A tryptophan lies in the middle of this site, on a helix of the target, a putative hydrolase of the HAD superfamily from Actinomycetes. Around it, methionine, proline and aliphatic side chains form a hydrophobic patch with a charged rim.

The target's sequence is: MPDTTAVHPGSAAPLDSATPVDSTAPLDSAKPLDVVWCDFGGVLTPHLDEAIGHVVEASGVPWPVLMAAAGEVARELGVTGLGPLELGLLSQQEWGARVAHALPPEQKSRVDLGRWDEYWYRDRPVNVELLEMLGELAATGVRIGMLTNSVAEWEPHRGRMLAGVTVFDAYVRSHEIGIAKPDPRIYAHADTVLAPSGGRVVLIDDLTANCEAAEANGWSSVHHVSTVDTVARLRAFAAR

The starting design, a helical minibinder of 67 residues, is: MRERRKFSDNFRRELKENWDFWSRFDSRFEEKKRELAKLDPDSPEFEEVMEEIEDIVEEFFEKFESK

Predicted structure:
């Protein structure tokens, strides 16, 4: 890792003649596919619309109102979004209580938001087509990992949804290490878990910011918009 | 056409401080964030984009309202 510095340290005074100009930097060489890191939510599960619908139906609270309340809780902790859960700062029970408290008086939830996972994961299928593609890659020697911004209380649902799935060589979970995508440190950590052997490392993720951060770490990415597109792009990586 | 929902200054601040979170649920929020970044916050063009963002939020109210 430290041995991969591309240029003499800039700390060597402004000695242009002493700094090697890398006029021979490798062009986009076709490195063999080595490691694939796959997101879970929105990639191995359907788009979040169904999960959103389940929470709204159960709670009776419109989604934008829930999200604004969740954002308030996040801001109070100095993070954004689901950071209180995904970074392990609050239990889901504590988080749900704070979200409920932040709701307008006329829009209180009919259910315990501390049980959010029960509504969110109702009847959610897994992306079998993508899992089959990952299995094909694994059969050729590609190592497969899951790199997920995840919530501790949601792990039993993932375990149930992935029952019998053996393709994953490793898991990196944000709540276990207190670091989440797109923080550069989570990609560096993933490289210690499935150390590359000089080949290409690819992240599959539905969020642009996560993909951009992976590329800043020297990985390639597949920005997931549909399973058909993602499978086609993975086949292209594999054929190189 | 329904009367447009009015959004408070606090709600607008929440949207702006949590763009990545909202973008998780609809990619149009990221597109609008990029449009806003090019505009003077005091300009009428900035306000027009904010209103477009609020229209997307209104779609969420309609799409995911409880029966």
């Amino acid at each position: 890792m430290p041995d991969t510095t591309a240029v003499h340290p800039g700390s060597a005074a402004p000695l242009d003649s002493a700094t090697p100009v890398d006029s021979t930097a490798p062009l986009d060489s076709a490195k063999p596919l080595d490691v694939v890191w796959c997101d879970f939510g929105g990639v191995l599960t359907p788009h979040l619309d169904e999960a959103i619908g389940h929470v709204v139906e159960a709670s009776g609270v419109p989604w934008p109102v829930l999200m604004a309340a969740a954002g308030e809780v996040a801001r109070e902790l100095g993070v954004t979004g689901l950071g209180p859960l995904e970074l392990g700062l609050l239990s889901q029970q504590e988080w749900g209580a704070r979200v409920a408290h932040a709701l307008p008086p006329e829009q209180k939830s009919r259910v315990d938001l501390g049980r959010w996972d029960e509504y969110w994961y109702r009847d959610r299928p897994v992306n079998v087509e993508l899992l089959e593609m990952l299995g094909e890659l694994a059969a050729t020697g590609v190592r497969i990992g899951m790199l997920t911004n995840s919530v501790a209380e949601w792990e039993p649902h993932r375990g149930r949804m992935l029952a019998g799935v053996t393709v994953f060589d490793a898991y990196v979970r944000s709540h276990e290490i207190g670091i989440a995508k797109p923080d550069p440190r989570i990609y560096a950590h993933a490289d210690t878990v499935l150390a590359p052997s000089g080949g290409r490392v690819v992240l599959i993720d539905d969020l642009t910011a996560n993909c951009e951060a992976a590329e800043a770490n020297g990985w390639s990415s597949v920005h997931h918009v549909s399973t058909v597109d993602t499978v086609a792009r993975l086949r292209a990586f594999a054929a190189r | 056409m329904r009367e447009r929902r009015k959004f408070s200054d606090n709600f607008r601040r929440e949207l702006k401080e949590n763009w990545d979170f909202w973008s998780r649920f609809d990619s149009r929020f990221e597109e609008k964030k990029r449009e806003l970044a090019k505009l003077d916050p005091d300009s009428p063009e900035f306000e027009e984009v904010m209103e477009e963002i609020e229209d997307i939020v209104e779609e969420f109210f309609e799409k995911f309202e409880s029966k």

All structures and binding outcomes here are computed predictions, and none has been measured.

The binder lays its first and third helices across the patch. From the first, Phe21, Trp22 and Phe25 gather around target Met67. From the third, Val57, Phe60 and Phe61 cover target Pro64, with Phe60 also reaching that central tryptophan, Trp63. Each design below is made from the best one so far, the parent, and compared with it.

The design carrying E14F and W22F is predicted to be a worse binder than the parent. In the parent, binder Glu14 rests on target Ala68 and Gly71 and forms a salt bridge with Arg75, while binder Trp22 covers target Pro64 and Met67. The variant cannot be placed on the target reliably, so its contacts are unknown and neither swap can be blamed alone. Both are dropped.

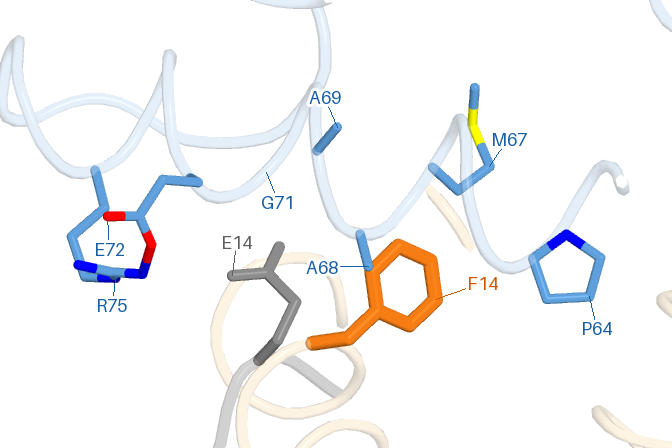
E14F, laid onto the parent's pose near target Ala68, Gly71 and Arg75, with the old side chain gray, the new one orange and target residues blue. In every panel, a dashed line is a polar contact in that particular model; a bond that most other predictions lack is treated as absent in the text.

E14I in the binder strengthens predicted binding. Isoleucine lies against target Ala68 and Gly71, as the glutamate does, but cannot pair with Arg75. Binder Glu17 also loses its bridge to that arginine, while binder Arg13 gains one to target Glu72. Alanine and glycine leave a shallow, nonpolar stretch on the target helix, which probably suits a compact hydrophobic side chain better than a carboxylate. Ile14 is carried forward.

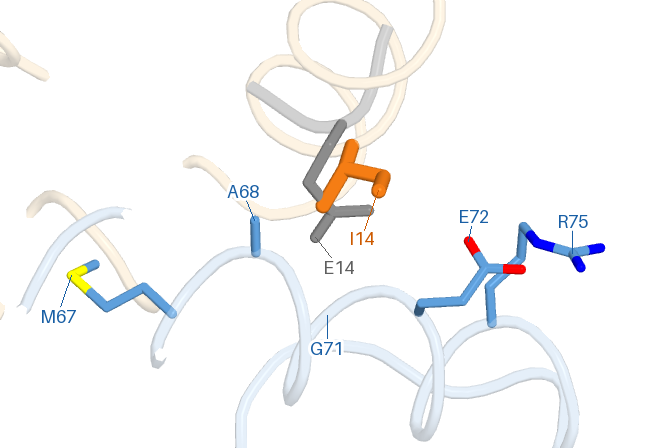
E14I beside target Ala68, Gly71, Glu72 and Arg75.

With F46Y and F64H together, the modelled design performs better than the parent. Position 46, in the third helix, has no steady contact with the target as either residue. In the binder's tail, His64 keeps the phenylalanine's contacts with target Asp49, Ile52 and Val56, though not Gly53. A polar ring may be more comfortable beside the aspartate, but the gain cannot be assigned to one swap. Both are kept.

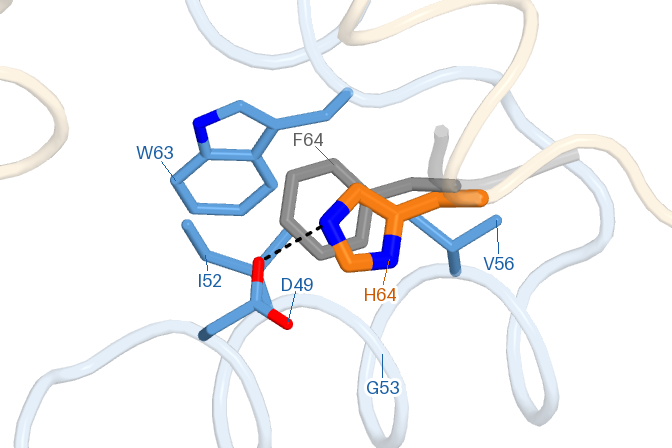
F64H among target Asp49, Ile52, Gly53 and Val56.

Next come D20L and S66P, and predicted affinity improves. Neither original residue holds a steady contact in the parent. Now Leu20, on the first helix, reaches target Pro182 and Leu207, and Pro66, in the tail, settles against target Val56, Gly60 and Pro62. Binder Phe21 loses touch with target Ala70. Each swap brings nonpolar surface to an edge of the site, so on this comparison either could be responsible. Both pass into the new parent.

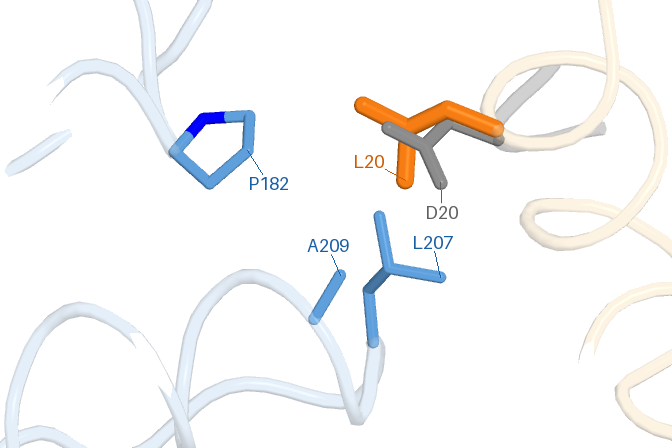
D20L near target Pro182, Leu207 and Ala209.

The computed effect of F21L is strongly unfavorable for binding. Leucine meets the same target residues as phenylalanine, Met67, Gly81 and Leu82, so the contacts alone do not explain so large a loss. Shape may, since a flat ring could fit between the methionine and the target loop in a way that a branched side chain cannot. Phe21 stays.

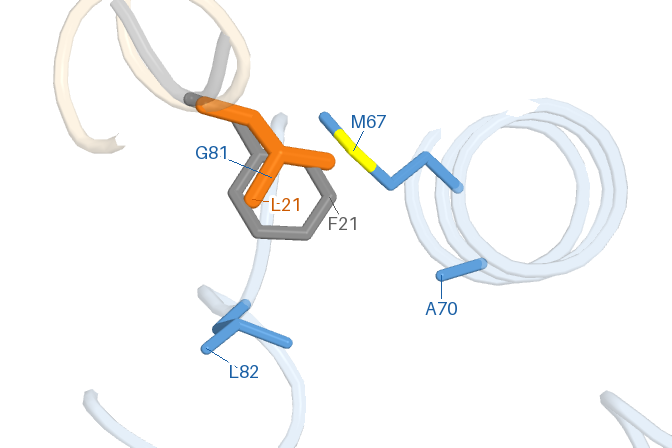
F21L with target Met67, Ala70, Gly81 and Leu82.

The S23G design is expected to be a worse binder than the parent. Serine and glycine both only graze target Leu207, although binder Leu20 loses its packing against that residue in the variant. Position 23 is in the first helix, and glycine's flexibility may loosen a segment that presents several interface side chains. The serine is retained.

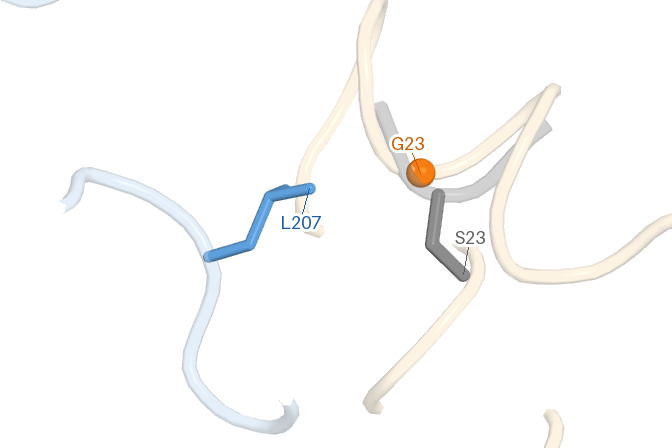
S23G next to target Leu207.

K33F, in the binder's second helix, strengthens modelled binding. Neither lysine nor phenylalanine makes a lasting contact with the target, and the changes appear elsewhere. Binder Glu30 gains hydrogen bonds to target Thr208 and the backbone of Ala209, and the backbone of binder Phe25 gains one to target His47, while binder Arg24 comes off target Leu48. The effect is presumably indirect, perhaps through how the second helix sits within the binder. This design becomes the parent.

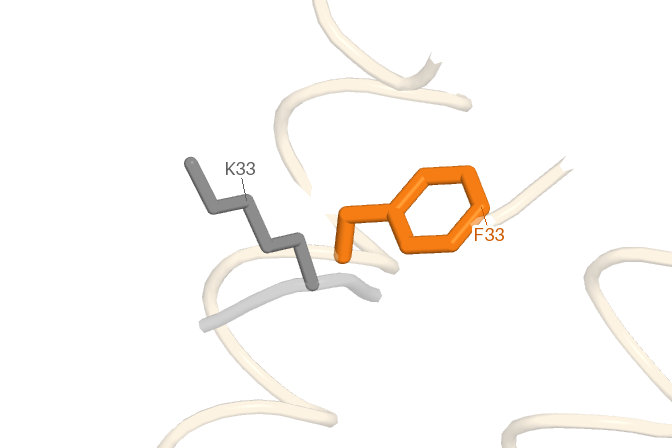
K33F, with no target residue close enough to be drawn.

The W22K form performs far worse than the parent in the prediction. Tryptophan spreads over target Pro64 and Met67, whereas lysine only brushes the methionine. Binder Arg24 also changes partners, leaving target Glu86 for Asp39, Asp206 and the backbone of Gly41, but these new polar contacts do not make up the loss. This nonpolar surface seems to need the broad face of an indole, and Trp22 stays.

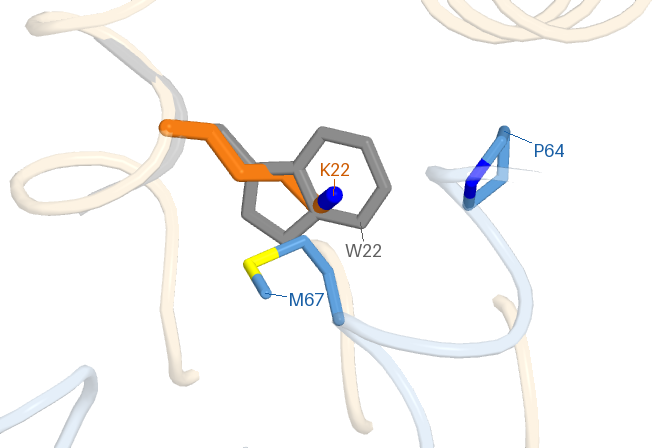
W22K beside target Pro64 and Met67.

With F21H, predicted affinity is about maintained. Histidine keeps the contacts with target Met67, Gly81 and Leu82. Elsewhere, binder Arg24 picks up target Leu207, and binder Phe25 loses its hydrogen bond to target His47. Set beside the leucine result, this suggests that a flat aromatic ring matters more at position 21 than hydrophobicity does. With no clear gain, the parent keeps phenylalanine.

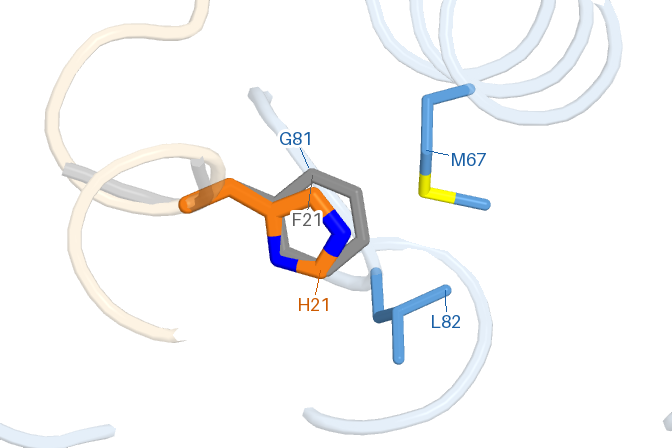
F21H with target Met67, Gly81 and Leu82.

E30M is computed to be roughly neutral for binding. The glutamate's hydrogen bonds to target Thr208 and Ala209 give way to methionine packing along Leu207, Thr208 and Ala209. Again binder Arg24 gains target Leu207, and binder Phe25 loses its bond to target His47. Nonpolar contact apparently can stand in for polar contact along this target loop. The parent is unchanged.

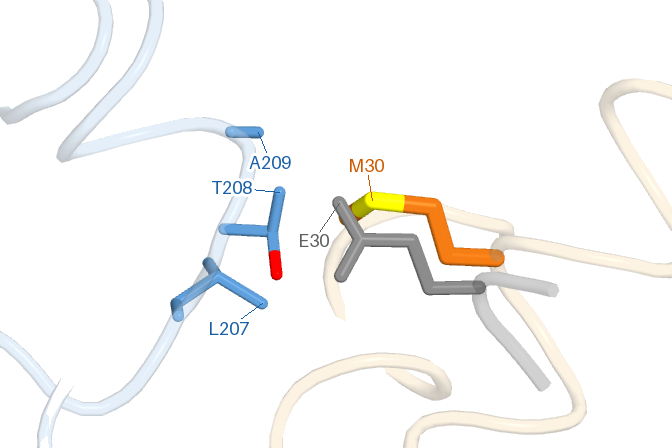
E30M along target Leu207, Thr208 and Ala209.

The design combining S23V and E30Y is predicted to be about as good a binder as the parent. Valine, like serine, hardly reaches target Leu207. Tyr30 lies on target Thr208 and Ala209 and hydrogen-bonds to Glu212 instead. Binder Leu20 loses target Pro182 and Leu207, and the bond from binder Phe25 to target His47 goes too. Gains and losses may cancel here, and neither swap is kept.

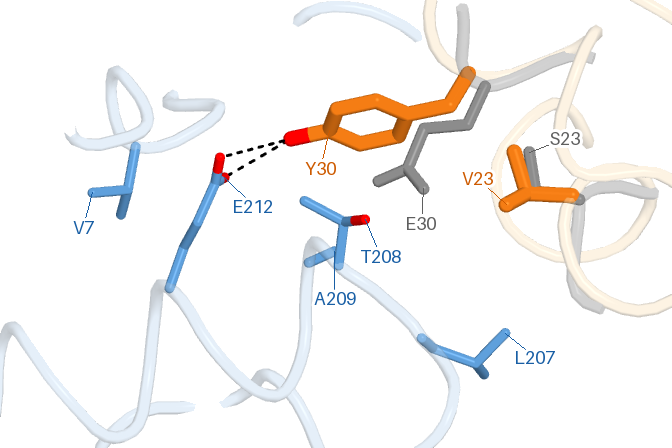
S23V and E30Y with target Leu207, Thr208, Ala209 and Glu212.

N18Q and F25V together leave predicted binding about as it is, although the pose shifts. Binder Asn18 hydrogen-bonds to the backbone of target Gly81, whereas glutamine turns to Met67, touching it and bonding to its backbone. Val25 keeps target His47 and Ile52 but gives up the phenylalanine's contacts with Leu48, Trp63 and Met67. Binder Phe21 moves from target Gly81 onto Leu48 and Trp63, which may compensate for the missing ring. At the rim, binder Glu17 meets target Arg75, while binder Arg24 and Glu30 lose their bonds to target Glu86 and Ala209, respectively. The parent stands.

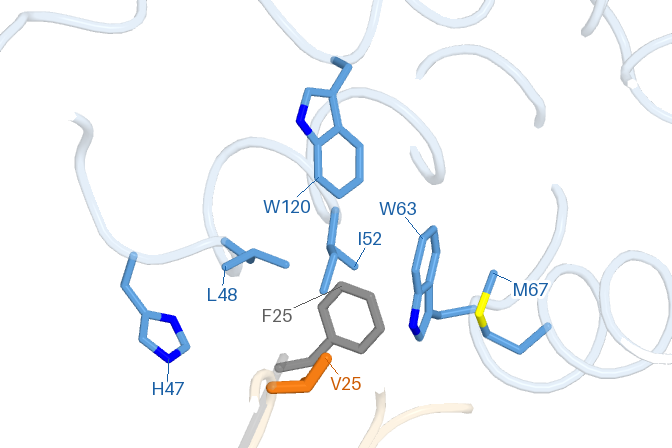
F25V among target His47, Leu48, Ile52, Trp63 and Met67.

The R13K form is modelled on a par with the parent. Arginine, on the first helix, bridges to target Glu72 while lying against the like-charged Arg75. Lysine loses the bridge and the packing but remains near that positive charge. The salt bridge therefore seems to be worth little, as is common for ion pairs at the edge of an interface. Arg13 remains.

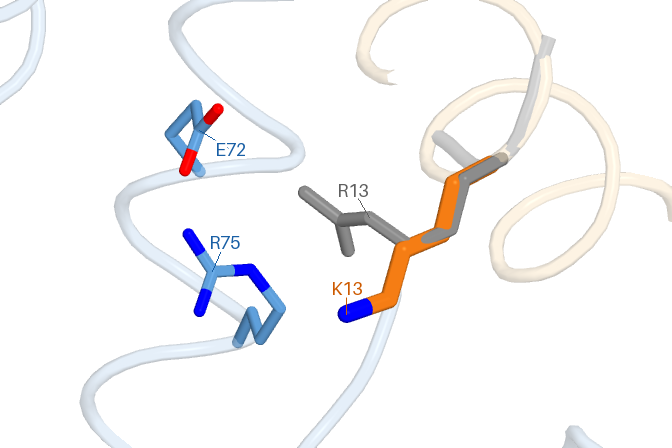
R13K near target Glu72 and Arg75.

On making P66F, expected affinity stays about level. Proline sits against target Val56, Gly60 and Pro62, while phenylalanine finds no stable partner. Since those contacts go at no evident cost, this end of the tail probably contributes little. The swap is not carried forward.

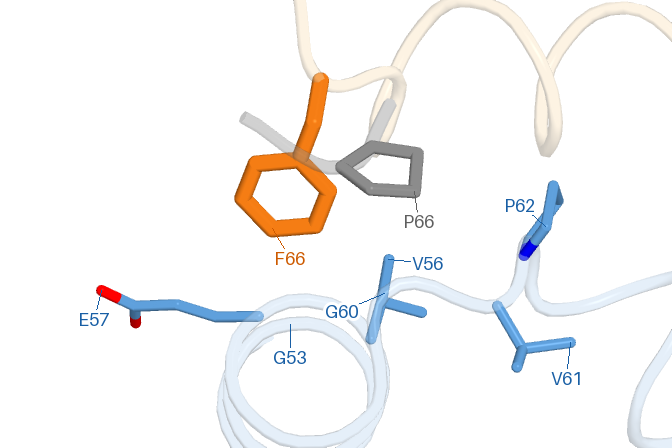
P66F near target Val56, Gly60 and Pro62.

The predicted effect of R24Q with E30K is unfavorable for binding. Gln24 touches target Leu207 but lacks the arginine's salt bridge to Glu86. Lys30 keeps a hydrogen bond to target Thr208 and pairs with Glu212, without the bond to Ala209. Binder Leu20 also loses target Leu207, and binder Phe25 its bond to target His47. Removing the arginine's charge is a plausible cause, but the swaps are not separated, and the shifted N18Q and F25V design does without the Glu86 bridge. Both swaps are dropped.

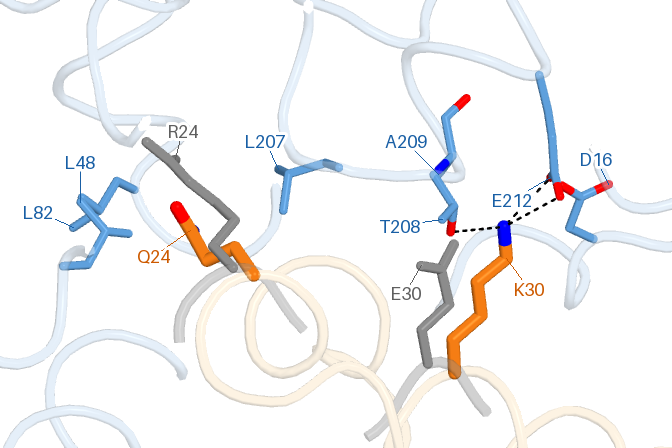
R24Q and E30K with target Leu48, Leu82, Leu207, Thr208 and Glu212.

The P66S design, which restores the starting residue, is predicted to bind about as well as the parent. Serine touches target Gly60 but not Val56 or Pro62, and binder Phe25 loses its bond to target His47. This agrees with P66F and suggests that Leu20 supplies most of the benefit of the earlier D20L and S66P pair. The parent keeps Pro66.

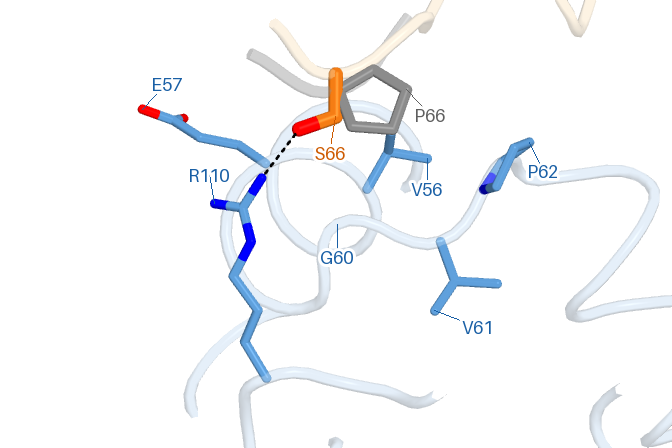
P66S near target Val56, Gly60 and Pro62.

The best design overall is thus the one made with K33F, which also carries E14I, D20L, F46Y, F64H and S66P. It is predicted to bind far better than the start, and its interface is modelled with confidence.

Its sequence is: MRERRKFSDNFRRILKENWLFWSRFDSRFEEKFRELAKLDPDSPEYEEVMEEIEDIVEEFFEKHEPK

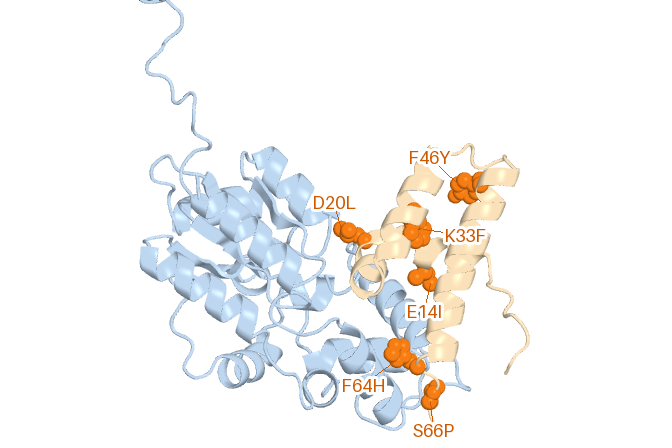
The whole final complex, with the target pale blue, the binder pale orange and the side chains that differ from the start shown as orange spheres.

Against this target, the predictions favor aromatic cover of the patch around Trp63, Pro64 and Met67. The clearest preferences are tryptophan at binder position 22 and a flat ring, phenylalanine or histidine, at 21. Binder Phe11, Val57, Phe60 and Phe61 complete that cover, though no swap tests them, and Phe25 can shrink to valine alongside N18Q as the pose adjusts. Around this core, the predictions favor isoleucine at 14 against target Ala68, and probably leucine at 20 against target Pro182 and Leu207. Binder Phe33 appears to help indirectly, while His64, beside target Asp49, is supported only together with Tyr46.

The rim is more forgiving. Binder position 13 accepts lysine, 30 accepts methionine, and 66 takes proline, serine or phenylalanine, so a visible contact need not be an important one. What the predictions advise against is leucine at 21, lysine at 22, glycine in the helix at 23, and the pairings of E14F with W22F and of R24Q with E30K.